# Tuning a minibinder against a plant C2 domain

The target is a C2 domain-containing protein, or possibly one domain of it, from Fagales, the order of oaks and beeches. Its site combines nonpolar side chains on a set of strands with more polar neighboring loops.

Target sequence: MKVDGVRRRRAASGINKTSSTTTYKRRRSMAGDKDCDVALYLAIGGAEGLDDLSSHPCVAERIYRVVYWVEPDDMFLTPAAVGLLDPIWKEKRRIVLGRPGKYRELLNVEVIRVFSKADPGTSSGVVVVGRAQIPLPWKPYKKKSGRFGLVRVEGLGIKAEGHISLSMELKMIRRN

Starting binder, 67 residues: KISLKRFAKLSEIIGYKFKSKEELEKFYEAFKNSEYGKKMDEAIKINGPFLSGQYEILSNFFKSLAQ

The two are predicted to dock like this:
Amino acid sequence: MKVDGVRRRRAASGINKTSSTTTYKRRRSMAGDKDCDVALYLAIGGAEGLDDLSSHPCVAERIYRVVYWVEPDDMFLTPAAVGLLDPIWKEKRRIVLGRPGKYRELLNVEVIRVFSKADPGTSSGVVVVGRAQIPLPWKPYKKKSGRFGLVRVEGLGIKAEGHISLSMELKMIRRN
Amino acid sequence: KISLKRFAKLSEIIGYKFKSKEELEKFYEAFKNSEYGKKMDEAIKINGPFLSGQYEILSNFFKSLAQ
């Protein structure tokens, strides 16, 4: 009768440990969930294929920054990077997102070109040369990396232009 | 409506740096109550998450103060 060994193990585990573990887990789960946040660990490498060379042949250097955010009131800005078509930032950032499961969010990315004497820009001193909205990883501790397509909005339309390289991973952290 | 944090960050991006929190708050209230603040609210509704029209509106606000 080998079934008794298996049933006793399952039943003992199910009855004693499950009941006590379930009650203990409920209280720990509620307390643990209240005390944990999710953070996005972001690494922005660089971009490529920005701006058409034929548009501005006299510009020797172009200065680029990335504006990025998940929540609109919590925006971040990379250092400036000099590049003709392929700036590199190597930006790393931790963004606290709040409680788990509350957000099915996008990383918003805008690559801007910044006014300089060599590149006299727009009236505002910046121009958006590419954008992306990139879904966050669907679960914690799963890295999402790649080259993500950028689009540029010009007055009459939208066109695909360039790529940004980045990686993302969600991690659980203790709440401040 | 645009928050103080977003106003401060957009201002930083276009190159305007406030000397103090008090100065930031004064400019923010002036911006919100101006025609530029109303234009910003409309731009946010029309453009969703993207910021390009917002930079121009904010830049024009600061230019209007230089007169």
């Amino acid at each position: 009768m080998k079934v008794d060994g298996v049933r006793r193990r399952r039943a003992a585990s199910g009855i004693n440990k499950t009941s006590s573990t379930t009650t203990y887990k409920r209280r720990r789960s509620m307390a643990g969930d209240k005390d944990c946040d999710v953070a996005l660990y972001l690494a922005i490498g660089g971009a490529e294929g920005l701006d058409d060379l034929s548009s501005h042949p006299c510009v020797a250097e172009r200065i680029y920054r990335v504006v990025y955010w998940v929540e609109p009131d919590d925006m971040f800005l990379t250092p400036a990077a000099v590049g003709l078509l392929d700036p590199i930032w190597k930006e790393k950032r931790r963004i606290v997102l709040g409680r788990p499961g509350k957000y099915r969010e996008l990383l918003n990315v805008e690559v801007i070109r910044v006014f300089s004497k060599a590149d006299p820009g727009t009236s505002s001193g910046v121009v958006v040369v590419g954008r992306a909205q990139i879904p966050l990883p669907w679960k914690p501790y799963k890295k999402k990396s790649g080259r993500f397509g950028l689009v540029r909005v010009e007055g009459l339309g939208i066109k695909a232009e360039g790529h940004i390289s980045l990686s993302m991973e969600l991690k659980m952290i203790r709440r401040n | 409506k645009i928050s103080l944090k977003r106003f401060a960050k957009l201002s930083e991006i276009i190159g305007y740096k406030f000397k103090s929190k008090e100065e930031l708050e004064k400019f923010y209230e002036a911006f919100k109550n101006s025609e530029y603040g109303k234009k910003m609210d409309e731009a946010i509704k029309i453009n969703g998450p993207f910021l390009s029209g917002q930079y121009e509106i904010l830049s024009n606000f600061f230019k209007s103060l230089a007169q």

Every structure and change in binding described here comes from computation, with none measured.

The target's strands present V67, W69, E110, I112, V126 to V128, R131 and V153, while its loops supply P72 to M75, L77 and T122 to S124. The binder meets them with its N-terminal region, helix 4 and the loop before that helix. All swaps are in the binder, and each variant is built from and compared with the template, the best design so far.

## The binder's N-terminal region and the start of helix 4

With P49N and Y55K, predicted binding worsens sharply. Loop residue P49 only grazes the target, whereas Y55 in helix 4 lies against target V126 and V128. Lysine is probably a poor substitute for a ring over valines, but the variant yields no reliable bound structure to inspect.

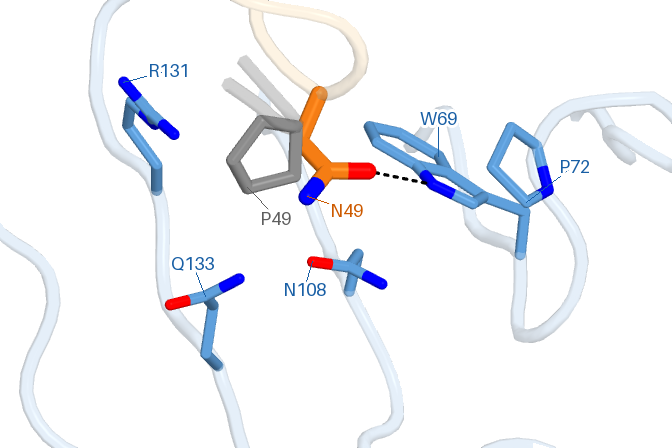
P49N near target W69, N108 and Q133, with the old side chain gray, the new one orange and target residues blue. Here and below, any dashes link polar atoms that lie close in one sampled model; a bond that most other predictions lack is treated as absent in the text.

Swapping in S3D and I13A makes the binder far less sticky in the prediction, again leaving its placement uncertain. In the template, loop residue S3 hydrogen-bonds to target D73, and I13 in helix 1 covers target V67 and L77. Aspartate may repel D73, and alanine may leave a nonpolar gap.

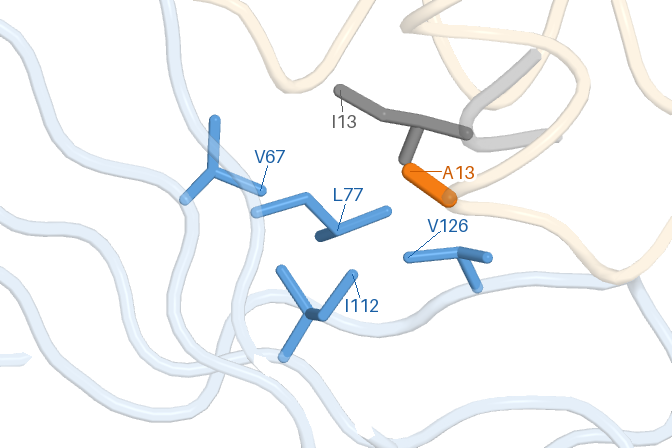
I13A with target V67, L77, I112 and V126.

The K9R and L51F variant is expected to associate less readily than the template. In helix 1, R9 gains a hydrogen bond to the backbone of target M75 but gives up lysine's contact with F76. In helix 4, L51 nestles against target W69, M75 and E110 and bonds to E110 through its backbone. F51 loses all of this, suggesting that the ring does not fit.

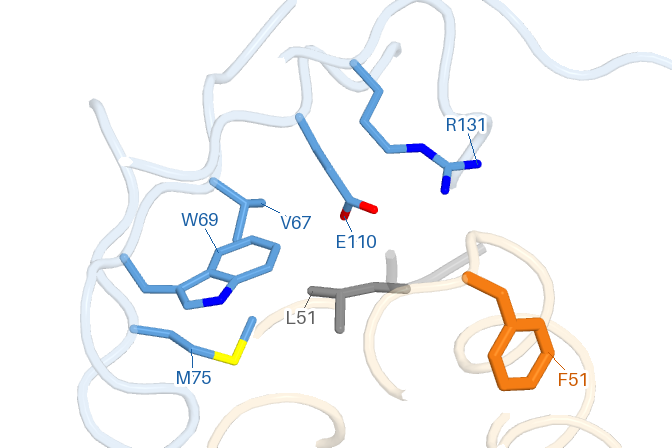
L51F with target W69, M75, E110 and R131.

In the S3R and E56Q variant, the computed bond with the target is weaker. Despite its complementary charge, R3 merely brushes target D73, and Q56 in helix 4 loses a faint contact with target S124. Binder K5 and R6 gain salt bridges to target D74 and D73, but these apparently cannot offset the lost hydrogen bonds from binder S3 and K63.

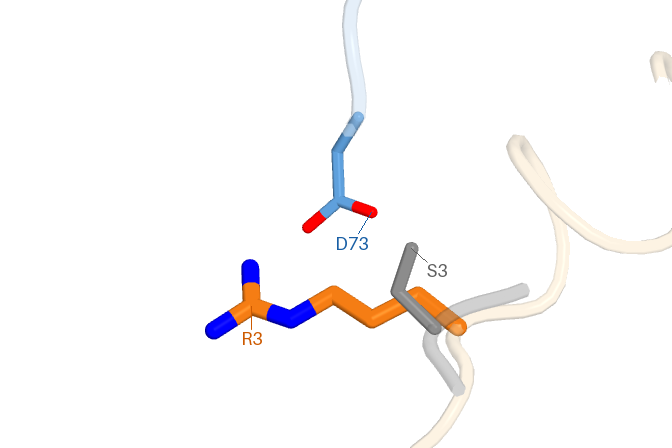
S3R beside target D73.

## Helix 4 and the loop leading into it

For the binder carrying P49I and L65V, predicted association is favored over the template. Isoleucine turns proline's glancing contacts into packing against target Q133, although binder K63 loses its hydrogen bond to the target S123 backbone. Position 65, near the end of helix 4, makes no lasting contact either way. The added packing may help, but neither swap is tested alone. Both enter the template.

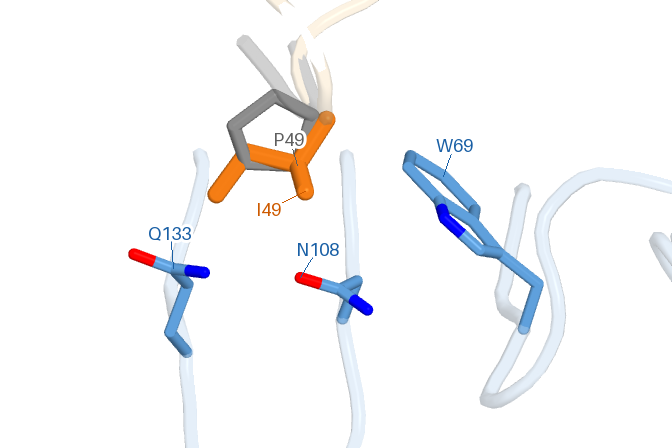
P49I with target W69, N108 and Q133.

The model estimates that S52Q and S59A, both in helix 4, boost binding. S52 hardly reaches the target in this template, whereas the longer glutamine hydrogen-bonds to the backbone of target V126 and V128 and rests against V127. Its amide can both donate and accept, which suits exposed strand backbone. A59 gives up a hydrogen bond to target S123 but stays against S124. Both swaps are carried forward.

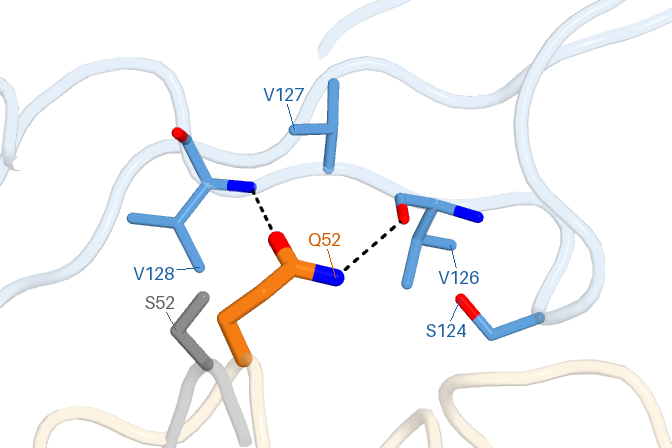
S52Q with target S124, V126, V127 and V128.

Modelled binding falls steeply with K9M and Q52Y. M9 spreads across target M75, F76 and L77, while Y52 contacts target V128, R131 and V153 and hydrogen-bonds to R131. However, glutamine's backbone bonds vanish, and binder I13 leaves target V67. The new contacts seem to be worth less than those they displace.

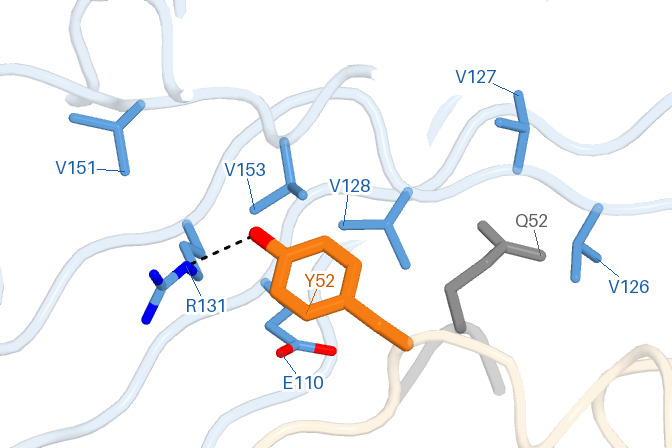
Q52Y with target V126, V127, V128, R131 and V153.

## Contacts around the target's D73, W69 and E110

S3A and E12M render the binder less sticky, according to the model. Alanine has no hydroxyl to offer target D73, and M12 in helix 1 keeps little of glutamate's contact with target L77. A greasier side chain does not necessarily pack better against a leucine.

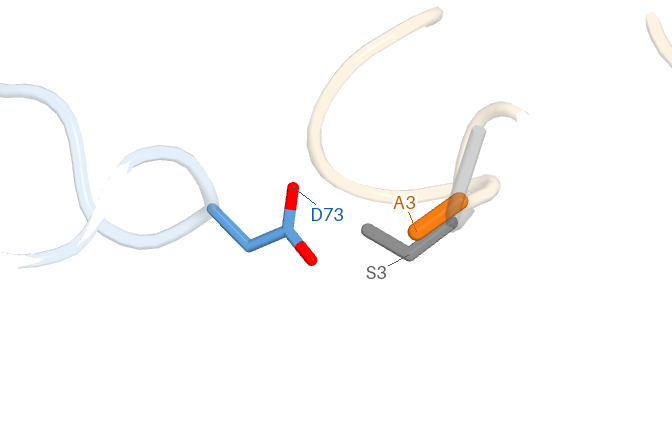
S3A beside target D73.

The K1M and F50L variant is predicted to associate about as readily as the template, which stays unchanged. Position 1 makes no persistent contact. Loop residue F50 covers target V128, R131 and V153, while leucine only skims that area. A new hydrogen bond from binder E56 to target T122 may compensate.

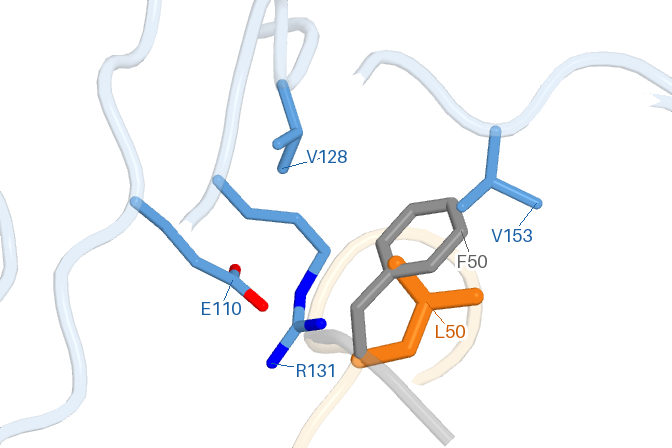
F50L with target E110, V128, R131 and V153.

With I49P and L51G, the computed bond is about as strong as before, and the template is retained. Glycine loses leucine's packing but keeps the backbone hydrogen bond to target E110. I49 has no stable contact in the current template, whereas P49 settles against target W69, as does binder F50. These neighbors may make up for the missing side chain.

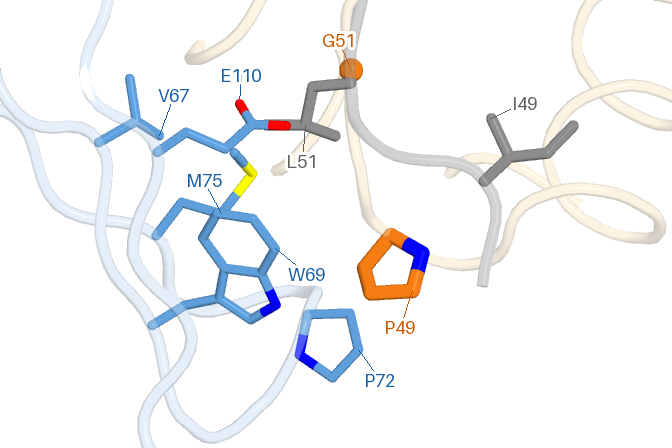
L51G and I49P with target V67, W69, P72, M75 and E110.

For the binder carrying L51E and E56L, predicted association is strongly disfavored. E51 loses both leucine's packing and the backbone bond, plausibly because a carboxylate suits neither the nonpolar patch nor the like charge of target E110. L56 cannot replace the hydrogen bonds that E56 now makes to target S123 and S124.

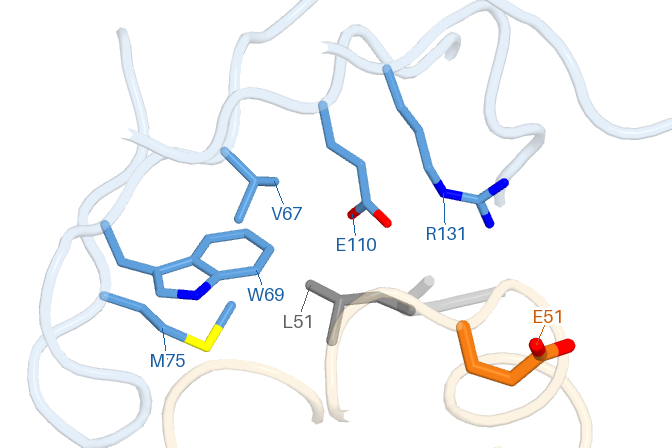
L51E with target V67, W69, M75, E110 and R131.

## Helices 1 and 4 across the nonpolar surface

The model estimates that I13L and K63T greatly diminish binding. L13 keeps target L77 but trades V67 for I112 and V126, while T63 in helix 4 loses only a marginal contact with target S123. Binder Q52 also loses its bond to target V126, so a change of branching at position 13 may be felt across the interface.

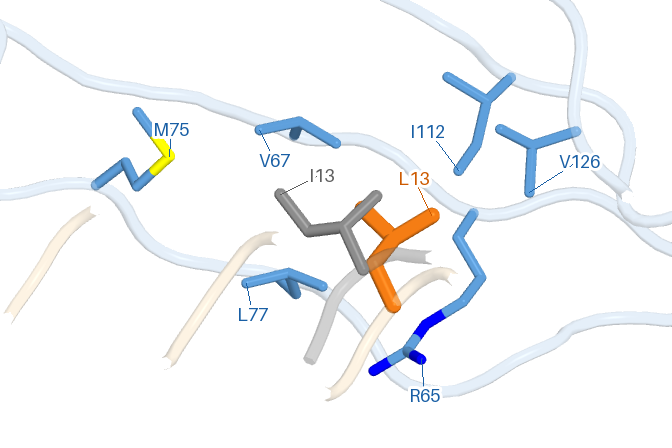
I13L with target V67, L77, I112 and V126.

Expected binding drops markedly with R6F and L51Y. In helix 1, F6 turns arginine's light touch on target M75 into packing, but binder L10 loses its own contact there. Y51, like F51 earlier, gives up target W69, M75 and the E110 bond and just grazes R131, again suggesting a poor fit for a ring.

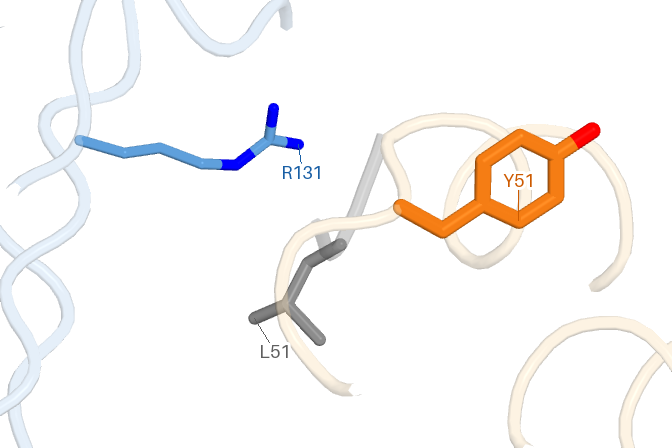
L51Y near target R131, with the old binder overlaid on the new pose.

R6K and K63E leave the binder less sticky in the prediction. Both positions remain on the fringe, 6 near target P72, D73 and M75, and 63 near target S123, so their own contacts do not explain the result. Elsewhere, binder E56 loses its hydrogen bonds to target S123 and S124.

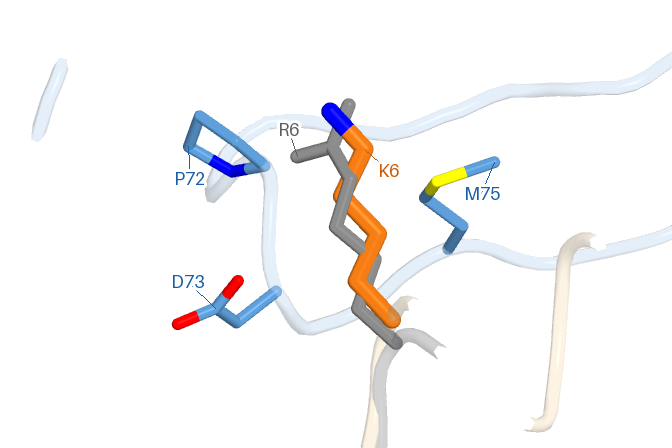
R6K with target P72, D73 and M75.

The E12Q and Y55S variant is computed to associate far less readily. Q12 leaves target L77, and serine is too small to reproduce tyrosine's coverage of target V126. The binder shifts, with its L10 leaving target M75 and its L51 leaving target W69. This hints that the tyrosine helps seat the whole binder.

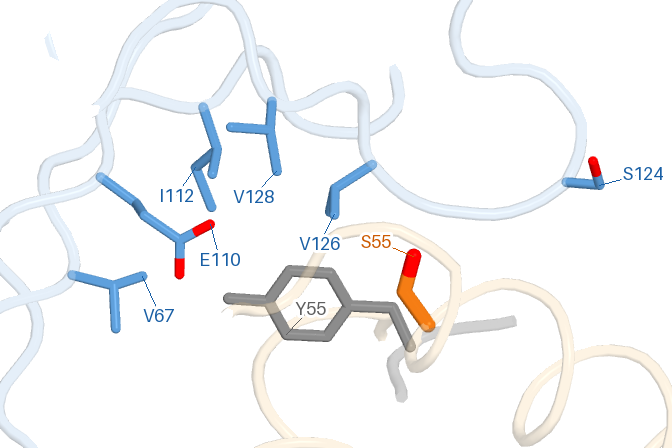
Y55S with target V67, I112, S124, V126 and V128.

## The target's serine loop and the binder's helix packing

With Q52M and E56H, the predicted bond is weaker than the template's. Methionine has about the reach of glutamine and lies against target V127 and V128, but makes none of its backbone hydrogen bonds. H56 loses the bonds to target S123 and S124. Filling the space appears insufficient without the polar pairing.

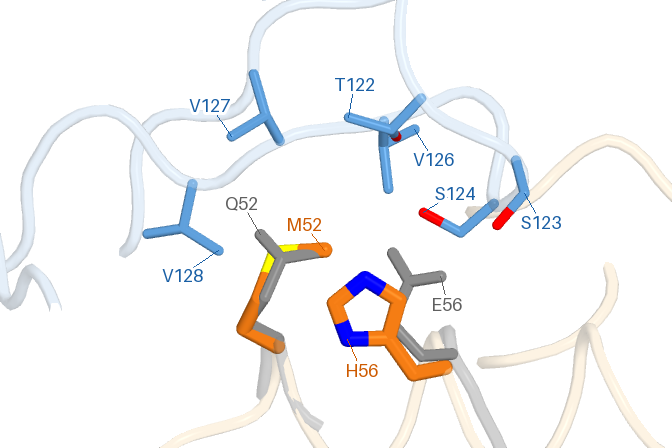
Q52M and E56H with target S123, S124, V126, V127 and V128.

For the binder carrying L4I and V65L, modelled association is on par with the template, so neither swap is kept. Position 4 in helix 1 and position 65 both stay clear of the target. Restoring L65 at no apparent cost suggests that valine there matters little.

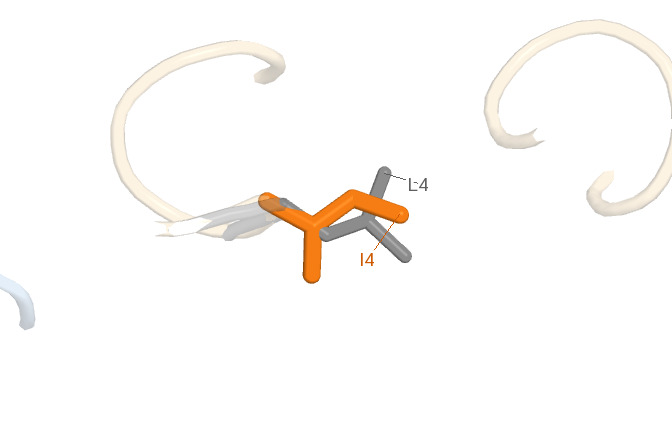
L4I, with no target residue close enough to draw.

The model estimates that L10I and I13F, both in helix 1, diminish binding substantially. I10 retains little of leucine's contact with target M75, which the larger F13 now reaches along with V67 and L77. Binder K5 loses its salt bridge to target D74, and binder Q52 its bond to target V126. The added bulk may unsettle the fit.

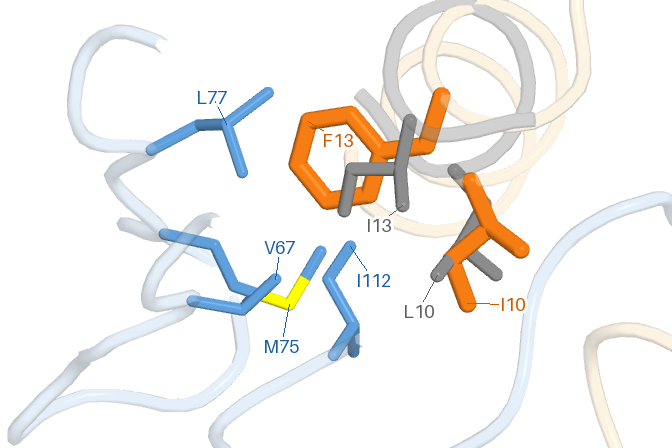
I13F and L10I with target V67, M75, L77 and I112.

## The resulting complex

The best design overall carries P49I, S52Q, S59A and L65V. It is predicted to bind far better than the starting binder, with a confidently modelled interface.

Final binder: KISLKRFAKLSEIIGYKFKSKEELEKFYEAFKNSEYGKKMDEAIKINGIFLQGQYEILANFFKSVAQ

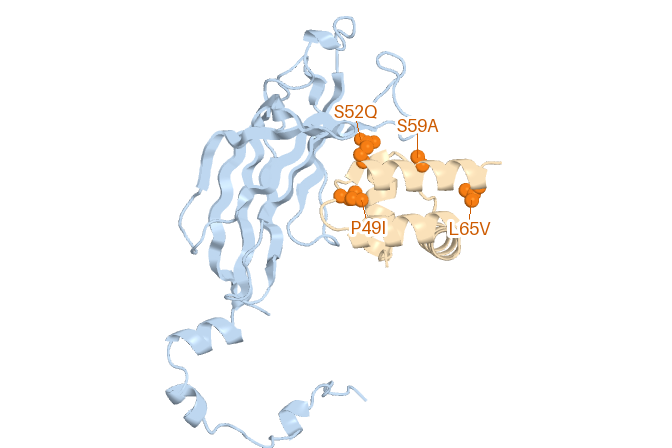
The whole complex, with the target pale blue, the binder pale orange and side chains that differ from the start as orange spheres.

## What this target wants

The predictions favor a closely fitted nonpolar center, though paired swaps make each assignment an inference. Binder L10 suits target M75, binder I13 suits target V67 and L77, and the ring of binder Y55 suits target V126. Binder position 51 needs its backbone bond to target E110. Leucine preserves it and covers target W69 and M75, while glycine is tolerated alongside P49.

Around that center, the predictions favor specific polar partners: binder Q52 for the target V126 and V128 backbone, binder E56 for target S123 and S124, and binder S3 for target D73. Binder K5 adds a salt bridge to target D74, binder E12 rests against target L77, and a small side chain suffices at 59. Binder positions 1, 4, 50 and 65 appear to accept similar-sized or nonpolar substitutes.

The predictions argue against rings or a negative charge at binder position 51, reshaping I13, removing the ring at 55, and trading the hydrogen bonds at 3, 52 or 56 for nonpolar contact.